Mutating a nanobody against ketohydroxyglutarate aldolase

The target is ketohydroxyglutarate aldolase from Candidatus Accumulibacter vicinus, possibly a single domain of it: MNEDLLDAVIVTIDDQHLESIQTVADALTLAGMKVSGVLPTVGIISGSVARAAISTLKTVRGVAAVELDQEMRAIGSPRQQ

The starting binder is a nanobody of 118 residues: QVQLVETGGGLVQAGGSLRLSCATSGFTSNTVLTGWYRQAPGKERELVASIFRDGRTRYADSVKGRFTISRDNAKNTISLEMNSLKPDDTAVYYCNIFRLSGGLSENWGQGTQVTVSS

In silico complex, binder last:
């Protein structure tokens, strides 16, 4: 997979898994996420993922929500400016 | 670019209340998370409360039931209502925003001091 096929993503971790956030990050990697940041203080894991793998990320134990950077795809990238 | 200015800090007696306000230069559609953090002397900065773009909130266990975060998109402000304050709440409080645009970026305010006397 290359960068053009990946969307920026934030995964929100539920309260029960905050102390084990690295375990969740490892599971997200196995599920297809390219993890770029693990932010325990905020309770999020950031990175990129293929659109097809998003539903799998939602099934990972400890995941409360998955948010994508859909605004870049819908409105085009800053390159039009 | 994005400017954040905290107000509302000060000295208050234990059991008292304060309302912090964070004026921002603006929220955008890619603003995914906003929140309040605090840092006491000699300690690391810790989450107090956050609110996600979809309205979900998160609170540190130490403040649940006492603090309430809110966001007003029309006024470009983030507020923290703090009730039943304890000396342990003494810290510099910072607001921040996270944006997701090709990646995650963050912006922080300068902070406002909250001092709770016993």
């Amino acid at each position: 997979m290359n960068e053009d096929l990946l969307d920026a993503v934030i995964v929100t971790i539920d309260d029960q898994h905050l102390e084990s956030i690295q375990t969740v990050a490892d599971a997200l990697t196995l599920a297809g996420m390219k993890v770029s940041g693990v932010l325990p203080t905020v309770g999020i894991i950031s990175g990129s993922v293929a659109r097809a793998a998003i539903s799998t990320l939602k099934t990972v134990r400890g995941v409360a929500a998955v948010e994508l950077d859909q605004e870049m795809r819908a409105i085009g990238s800053p390159r039009q400016q | 670019q994005v400017q954040l200015v905290e107000t509302g800090g000060g000295l208050v007696q234990a059991g008292g209340s304060l309302r912090l306000s964070c004026a921002t230069s603006g929220f955008t559609s890619n603003t995914v998370l906003t929140g309040w953090y605090r840092q006491a002397p000699g300690k690391e900065r810790e989450l107090v409360a956050s609110i996600f773009r979809d309205g979900r909130t998160r609170y540190a266990d130490s403040v649940k039931g006492r603090f309430t975060i809110s966001r007003d998109n029309a006024k470009n402000t983030i507020s923290l209502e703090m009730n039943s304050l304890k000396p342990d709440d003494t810290a510099v409080y910072y607001c921040n925003i996270f944006r997701l645009s090709g990646g995650l970026s963050e912006n922080w305010g300068q902070g406002t001091q909250v001092t709770v006397s016993s």

The site spans target strand residues A8, V9, I10, T12, I13, L39, G43, I44, S46, A64, A65, E67 and L68, and loop residues D14, D15, L18, T41, V42, D69 and Q70. Numbering runs sequentially along each chain, without an antibody scheme. Every structure and outcome here is computed, with nothing measured in a lab.

Each round mutates the binder and compares it with the reference, the best design so far.

Q: Round 1 changes G to K at position 102 and G to I at position 103, both in CDR3. The G102 backbone hydrogen-bonds to target D69, while G103 grazes target A8. What happens?

A: The variant ranks worse, and no reliable binding pose emerges. The loop may need the flexibility or small size of glycine at one or both positions.

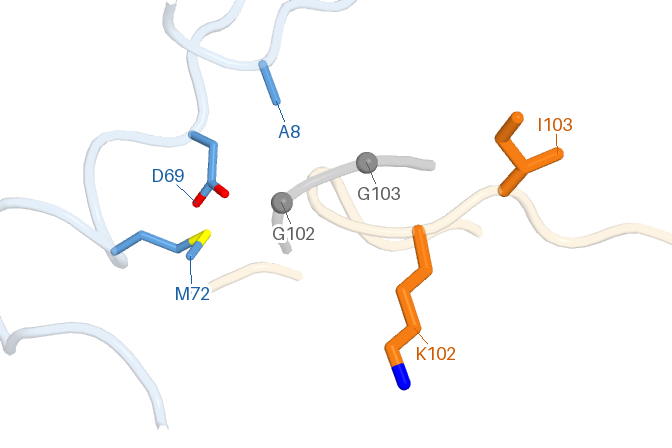
G102K and G103I are laid onto the earlier pose near target A8, D69 and M72, with old side chains gray, new ones orange and target residues blue. The close-ups each come from a single predicted structure, whose polar contacts are dashed; the text goes by what most predictions agree on, which may be fewer bonds.

Q: Round 2 makes R to N at position 58 in CDR2 and G to R at position 102. R58 forms a salt bridge with target D15 and hydrogen-bonds to the backbone of I13, V42 and G43. G102 bonds to target D69. How does this fare?

A: It is predicted to be damaging. The binder cannot be placed with confidence, and either mutation could be responsible.

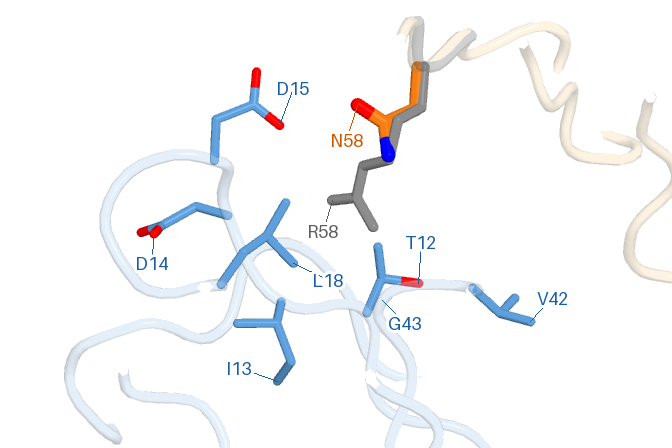
R58N is laid onto the earlier pose near target I13, D15, V42 and G43.

Q: Round 3 tries R to H at position 53 in CDR2 and F to N at position 98 in CDR3. R53 forms a salt bridge with target E67, and F98 rests on target V42. Better or worse?

A: Worse, with an uncertain pose. Histidine is mostly uncharged and asparagine is small and polar, so the pair probably sacrifices both a charge attraction and hydrophobic packing.

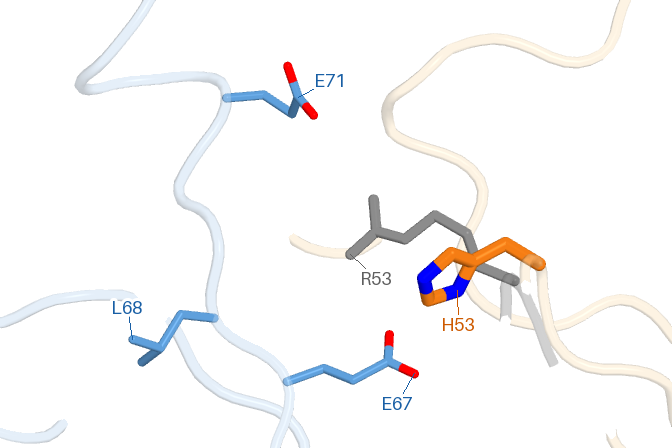
R53H is laid onto the earlier pose near target E67, L68 and E71.

Q: Round 4 brings T to I at position 31 in CDR1 and F to Y at position 98. T31 has no lasting target contact, and F98 lies against target V42. What is the effect?

A: The pair is predicted to be advantageous and becomes the reference. Y98 reaches target L39 as well as V42, although binder Y37 loses V42. I31 still makes no consistent contact. The ring's wider coverage of hydrophobic surface is a plausible cause, but an indirect effect of I31 cannot be excluded.

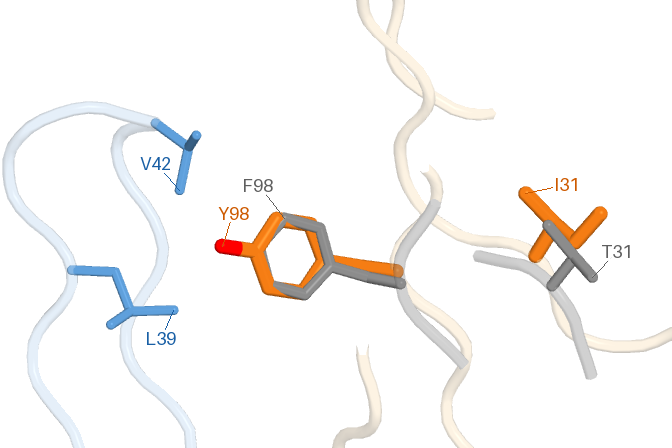
F98Y and T31I are shown with target L39 and V42.

Q: Round 5 changes V to K at position 32 in CDR1 and L to M at position 100 in CDR3. In the reference, V32 touches target I10 and E67, and L100 lies across target A8, V9, I10, L68 and D69. What follows?

A: The design ranks worse. K32 keeps I10 and adds a salt bridge to E67 and a hydrogen bond to the L68 backbone, while binder N30 gains a bond to D69. M100 loses L68. The polar gains may not repay the looser packing and the cost of partly burying a charge.

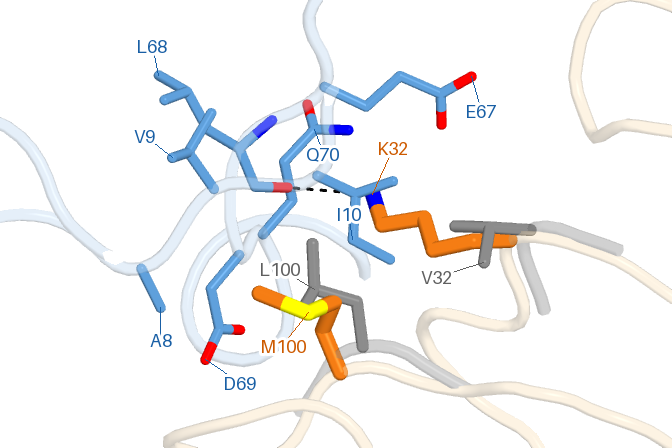
L100M and V32K are shown with target A8, V9, I10, E67, L68 and D69.

Q: Round 6 makes F to L at position 52 in CDR2 and S to G at position 101 in CDR3. F52 covers target T12 and I44, and S101 only brushes target D69. How does it rank?

A: Far worse, with no dependable pose. Leucine may fail to replace the broad face of the ring, or an extra glycine may loosen CDR3.

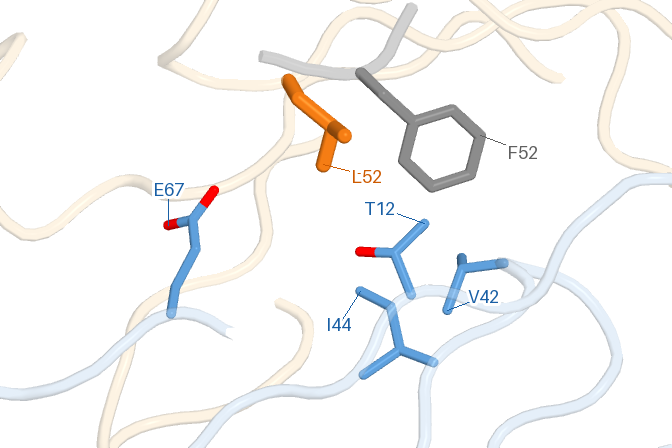
F52L is shown with target T12, V42, I44 and E67.

Q: Round 7 tries L to Y at position 33 in CDR1 and R to W at position 56 in CDR2. L33 contacts target V42 and I44, while R56 now only skims target T12, I13, A64 and A65. What do the rings do?

A: They are predicted to be damaging. Y33 keeps V42 and I44, and W56 settles against T12 and A64, but binder framework residue L47 loses target T41. The added bulk may shift the binder, though the contacts offer no clear explanation.

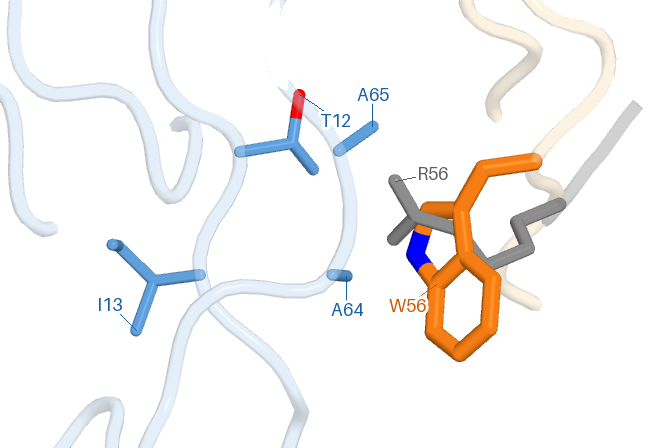
R56W is shown with target T12, I13, A64 and A65.

Q: Round 8 brings R to V at position 58 and L to K at position 100. R58 pairs with target D15, touches L18 and bonds to the backbone of I13 and V42. L100 covers target A8 to I10, L68 and D69. What is the result?

A: The variant ranks far worse and has no convincing pose. Lysine at 100 would put a charge on a largely nonpolar patch, a likely cost, although V58 may contribute.

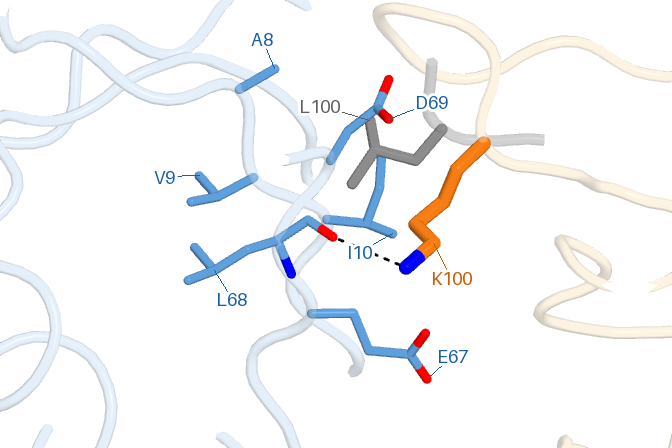
L100K is shown with target A8, V9, I10, E67, L68 and D69.

Q: Round 9 changes V to I at position 32 and L to F at position 100. V32 meets target I10 and E67, and L100 shares I10 within its broader patch. How do larger hydrophobic residues fare?

A: They are predicted to be tolerated, ranking about the same, so the reference stays. F100 keeps the leucine's contacts, adds E67 and forms a backbone-to-backbone hydrogen bond with target Q70. Binder R56 gains A64, and the G103 backbone bonds to D69. However, I32 loses I10 and binder L33 loses I44, so gains and losses may cancel.

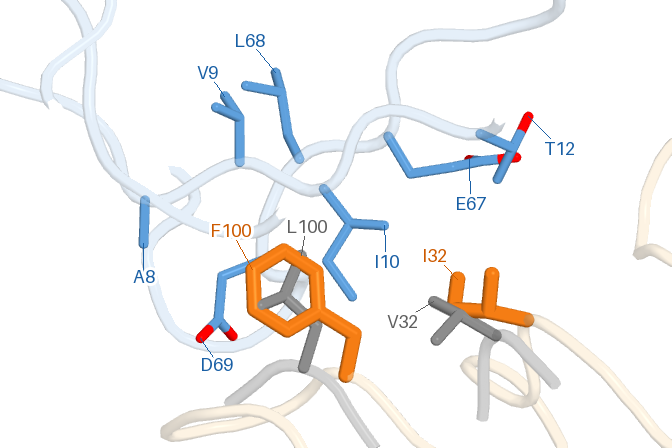
L100F and V32I are shown with target A8, V9, I10, E67, L68 and D69.

Q: Round 10 makes R to S at position 58 and G to V at position 102. R58 engages target I13, D15, L18 and V42, and G102 bonds to target D69. What happens?

A: The pair is predicted to be severely damaging, and the pose is unresolved. Branched valine may strain a backbone shape that glycine adopts easily, but the effect of S58 cannot be separated out.

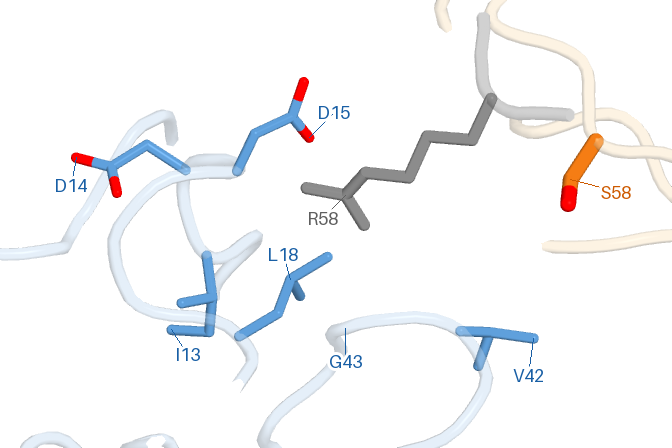
R58S is shown with target I13, D15, L18 and V42.

Q: Round 11 pairs F to L at position 52 with Y to W at position 98. F52 sits on target T12 and I44, and Y98 on target L39 and V42. Where does this land?

A: It ranks far worse, without a trustworthy pose. L52 has now appeared in two large setbacks with different partners, which casts suspicion on it and leaves the effect of W98 unknown.

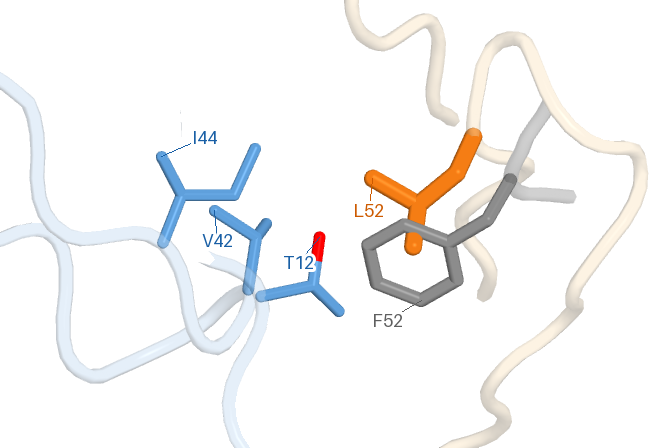
F52L is shown with target T12, V42 and I44.

Q: Round 12 tries F to N at position 52 and R to N at position 56. F52 lies against target T12 and I44, while R56 lightly touches target T12, I13, A64 and A65. What is the outcome?

A: This is predicted to be highly damaging, and the binder finds no settled placement. Short polar side chains probably cannot supply the packing that CDR2 makes around T12.

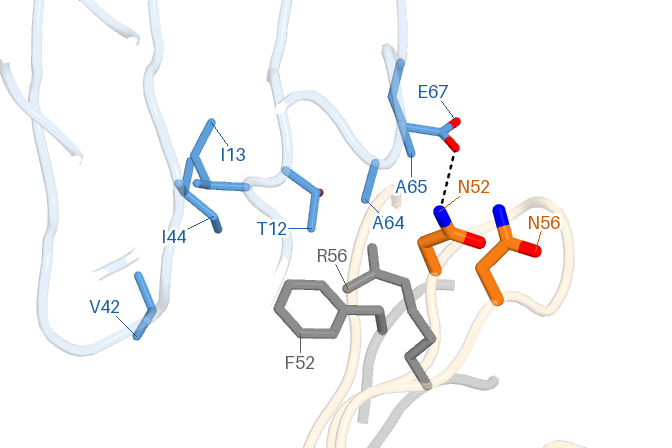
F52N and R56N are shown with target T12, I13, I44, A64 and A65.

Q: Round 13 changes G to W at position 102 and L to M at position 104 in CDR3. G102 bonds to target D69, and L104 contacts target I10 and S46. How does the variant compare?

A: It ranks worse. W102 keeps the backbone bond and reaches target E71 and M72, while M104 keeps I10 but loses S46. The new packing outside the main site may not offset a poorer fit at 104 or the loss of glycine's flexibility.

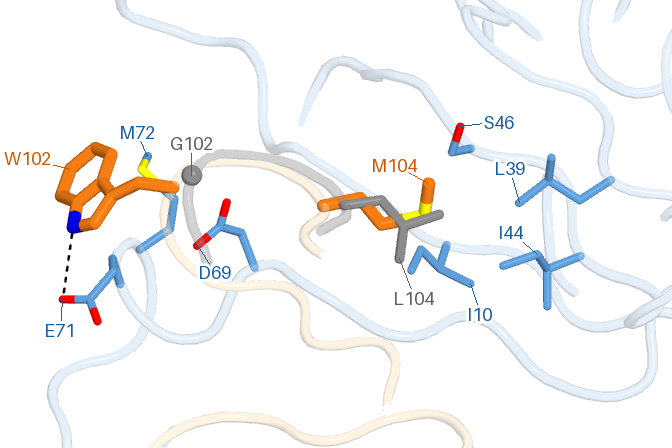
L104M and G102W are shown with target I10, S46, D69, E71 and M72.

Q: Round 14 makes V to L at position 32 and L to Y at position 100. V32 touches target I10 and E67, and L100 spans target A8 to I10, L68 and D69. What is the effect?

A: The design ranks far worse, with no reliable pose. Since I32 with F100 is tolerated, size alone is an unlikely cause. The tyrosine hydroxyl or the different branching of leucine may fit poorly.

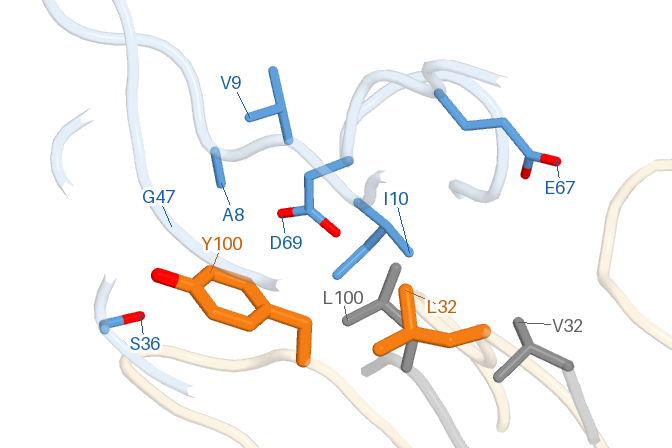
L100Y and V32L are shown with target A8, V9, I10, E67 and D69.

Q: Round 15 brings F to H at position 52 and G to Y at position 102. F52 covers target T12 and I44, and the G102 backbone bonds to target D69. Better or worse?

A: The pair is predicted to be damaging. H52 retains T12 but loses I44. Y102 keeps the D69 bond and touches E71 and M72, while binder S101 bonds to E71 and the G103 backbone to D69. As in round 13, extra contacts there bring no net gain. A more polar ring at 52 or a stiffer CDR3 may outweigh them.

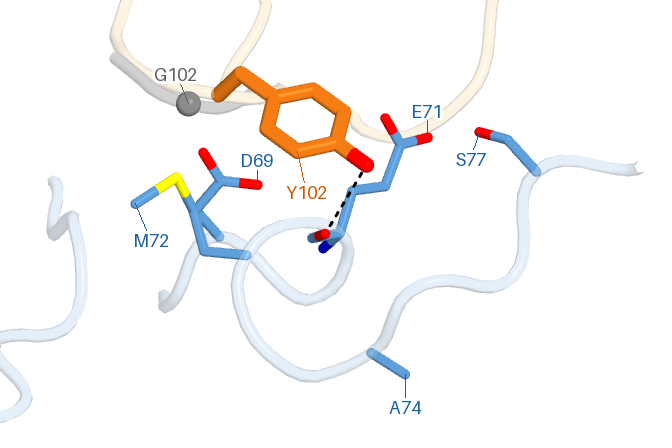
G102Y is shown with target D69, E71 and M72.

Q: Round 16 changes L to V at position 33 and R to N at position 58. L33 contacts target V42 and I44. R58 has its salt bridge to target D15, its contact with L18 and its bonds to the I13 and V42 backbone. How does this rank?

A: It ranks better and becomes the reference. V33 keeps only V42, and N58 merely grazes D15 and L18. Elsewhere in the binder, Y98 gains I44, R56 gains A64, and N30 hydrogen-bonds to D69. The smaller side chains may let the binder settle differently, though neither can be credited alone. The R58 salt bridge appears dispensable here, which suggests that the setbacks in rounds 2, 8 and 10 may owe more to the partner mutations.

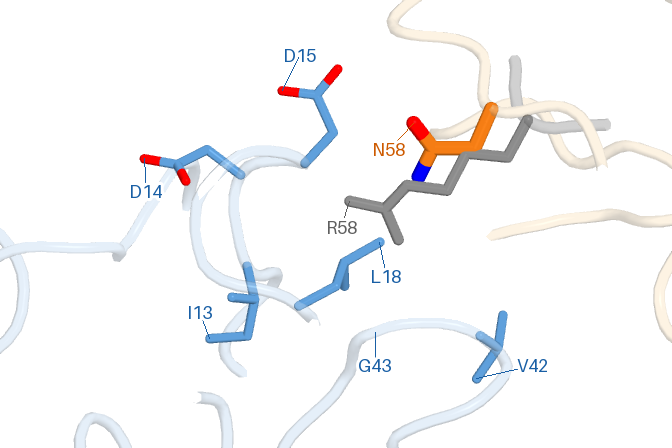
R58N is shown with target I13, D15, L18 and V42.

Q: Round 17 tries V to T at position 32 and G to R at position 103. V32 touches target I10 and E67, and G103 grazes target A8. What happens?

A: The variant ranks far worse. T32 keeps I10 and hydrogen-bonds to E67, and binder V33 gains I44. R103 finds no stable partner, and binder L100 loses L68. Replacing glycine may distort CDR3, or a polar group at 32 may be costly, as round 5 also hints.

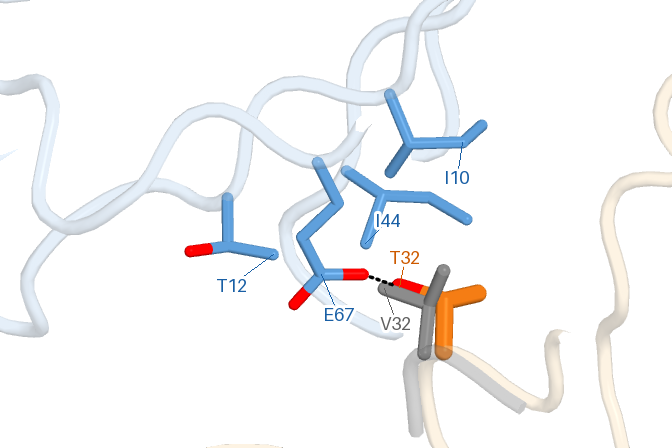
V32T is shown with target I10, T12, I44 and E67.

The best design comes from round 16 and carries I31, V33, N58 and Y98. It ranks far better than the start, and its predicted interface is moderately confident.

Its sequence is: QVQLVETGGGLVQAGGSLRLSCATSGFTSNIVVTGWYRQAPGKERELVASIFRDGRTNYADSVKGRFTISRDNAKNTISLEMNSLKPDDTAVYYCNIYRLSGGLSENWGQGTQVTVSS

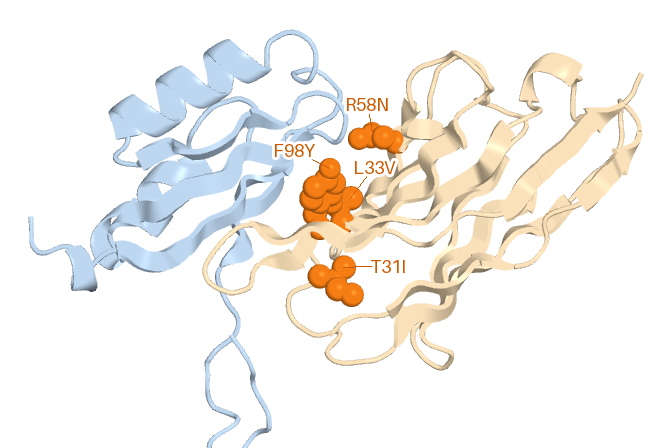
The final complex shows the target in pale blue and the binder in pale orange, with side chains that differ from the start as orange spheres.

The predictions favor a binder that covers this target's hydrophobic strand surface and meets its acidic residues at the edge. Binder L100 lies across target A8 to I10 and L68, with V32 and L104 also on I10. These positions appear to suit nonpolar side chains, and I32 with F100 is tolerated. Binder Y98 covers target L39, V42 and I44 with an aromatic ring, beside a compact V33. Position 52 favors phenylalanine against target T12, since every variant replacing it ranks worse.

In the best model, binder R53 pairs its positive charge with target E67, R56 hydrogen-bonds to T12, and N30 and the G102 backbone bond to D69. Position 58 can be a short asparagine, with no salt bridge to target D15.

The predictions argue against replacing the glycines at binder positions 102 and 103, against polar or charged groups at 32 and 100, and against large rings at 33 and 56 together. Because all mutations come in pairs, these preferences remain inferences, and added contacts alone do not reliably make a design rank better.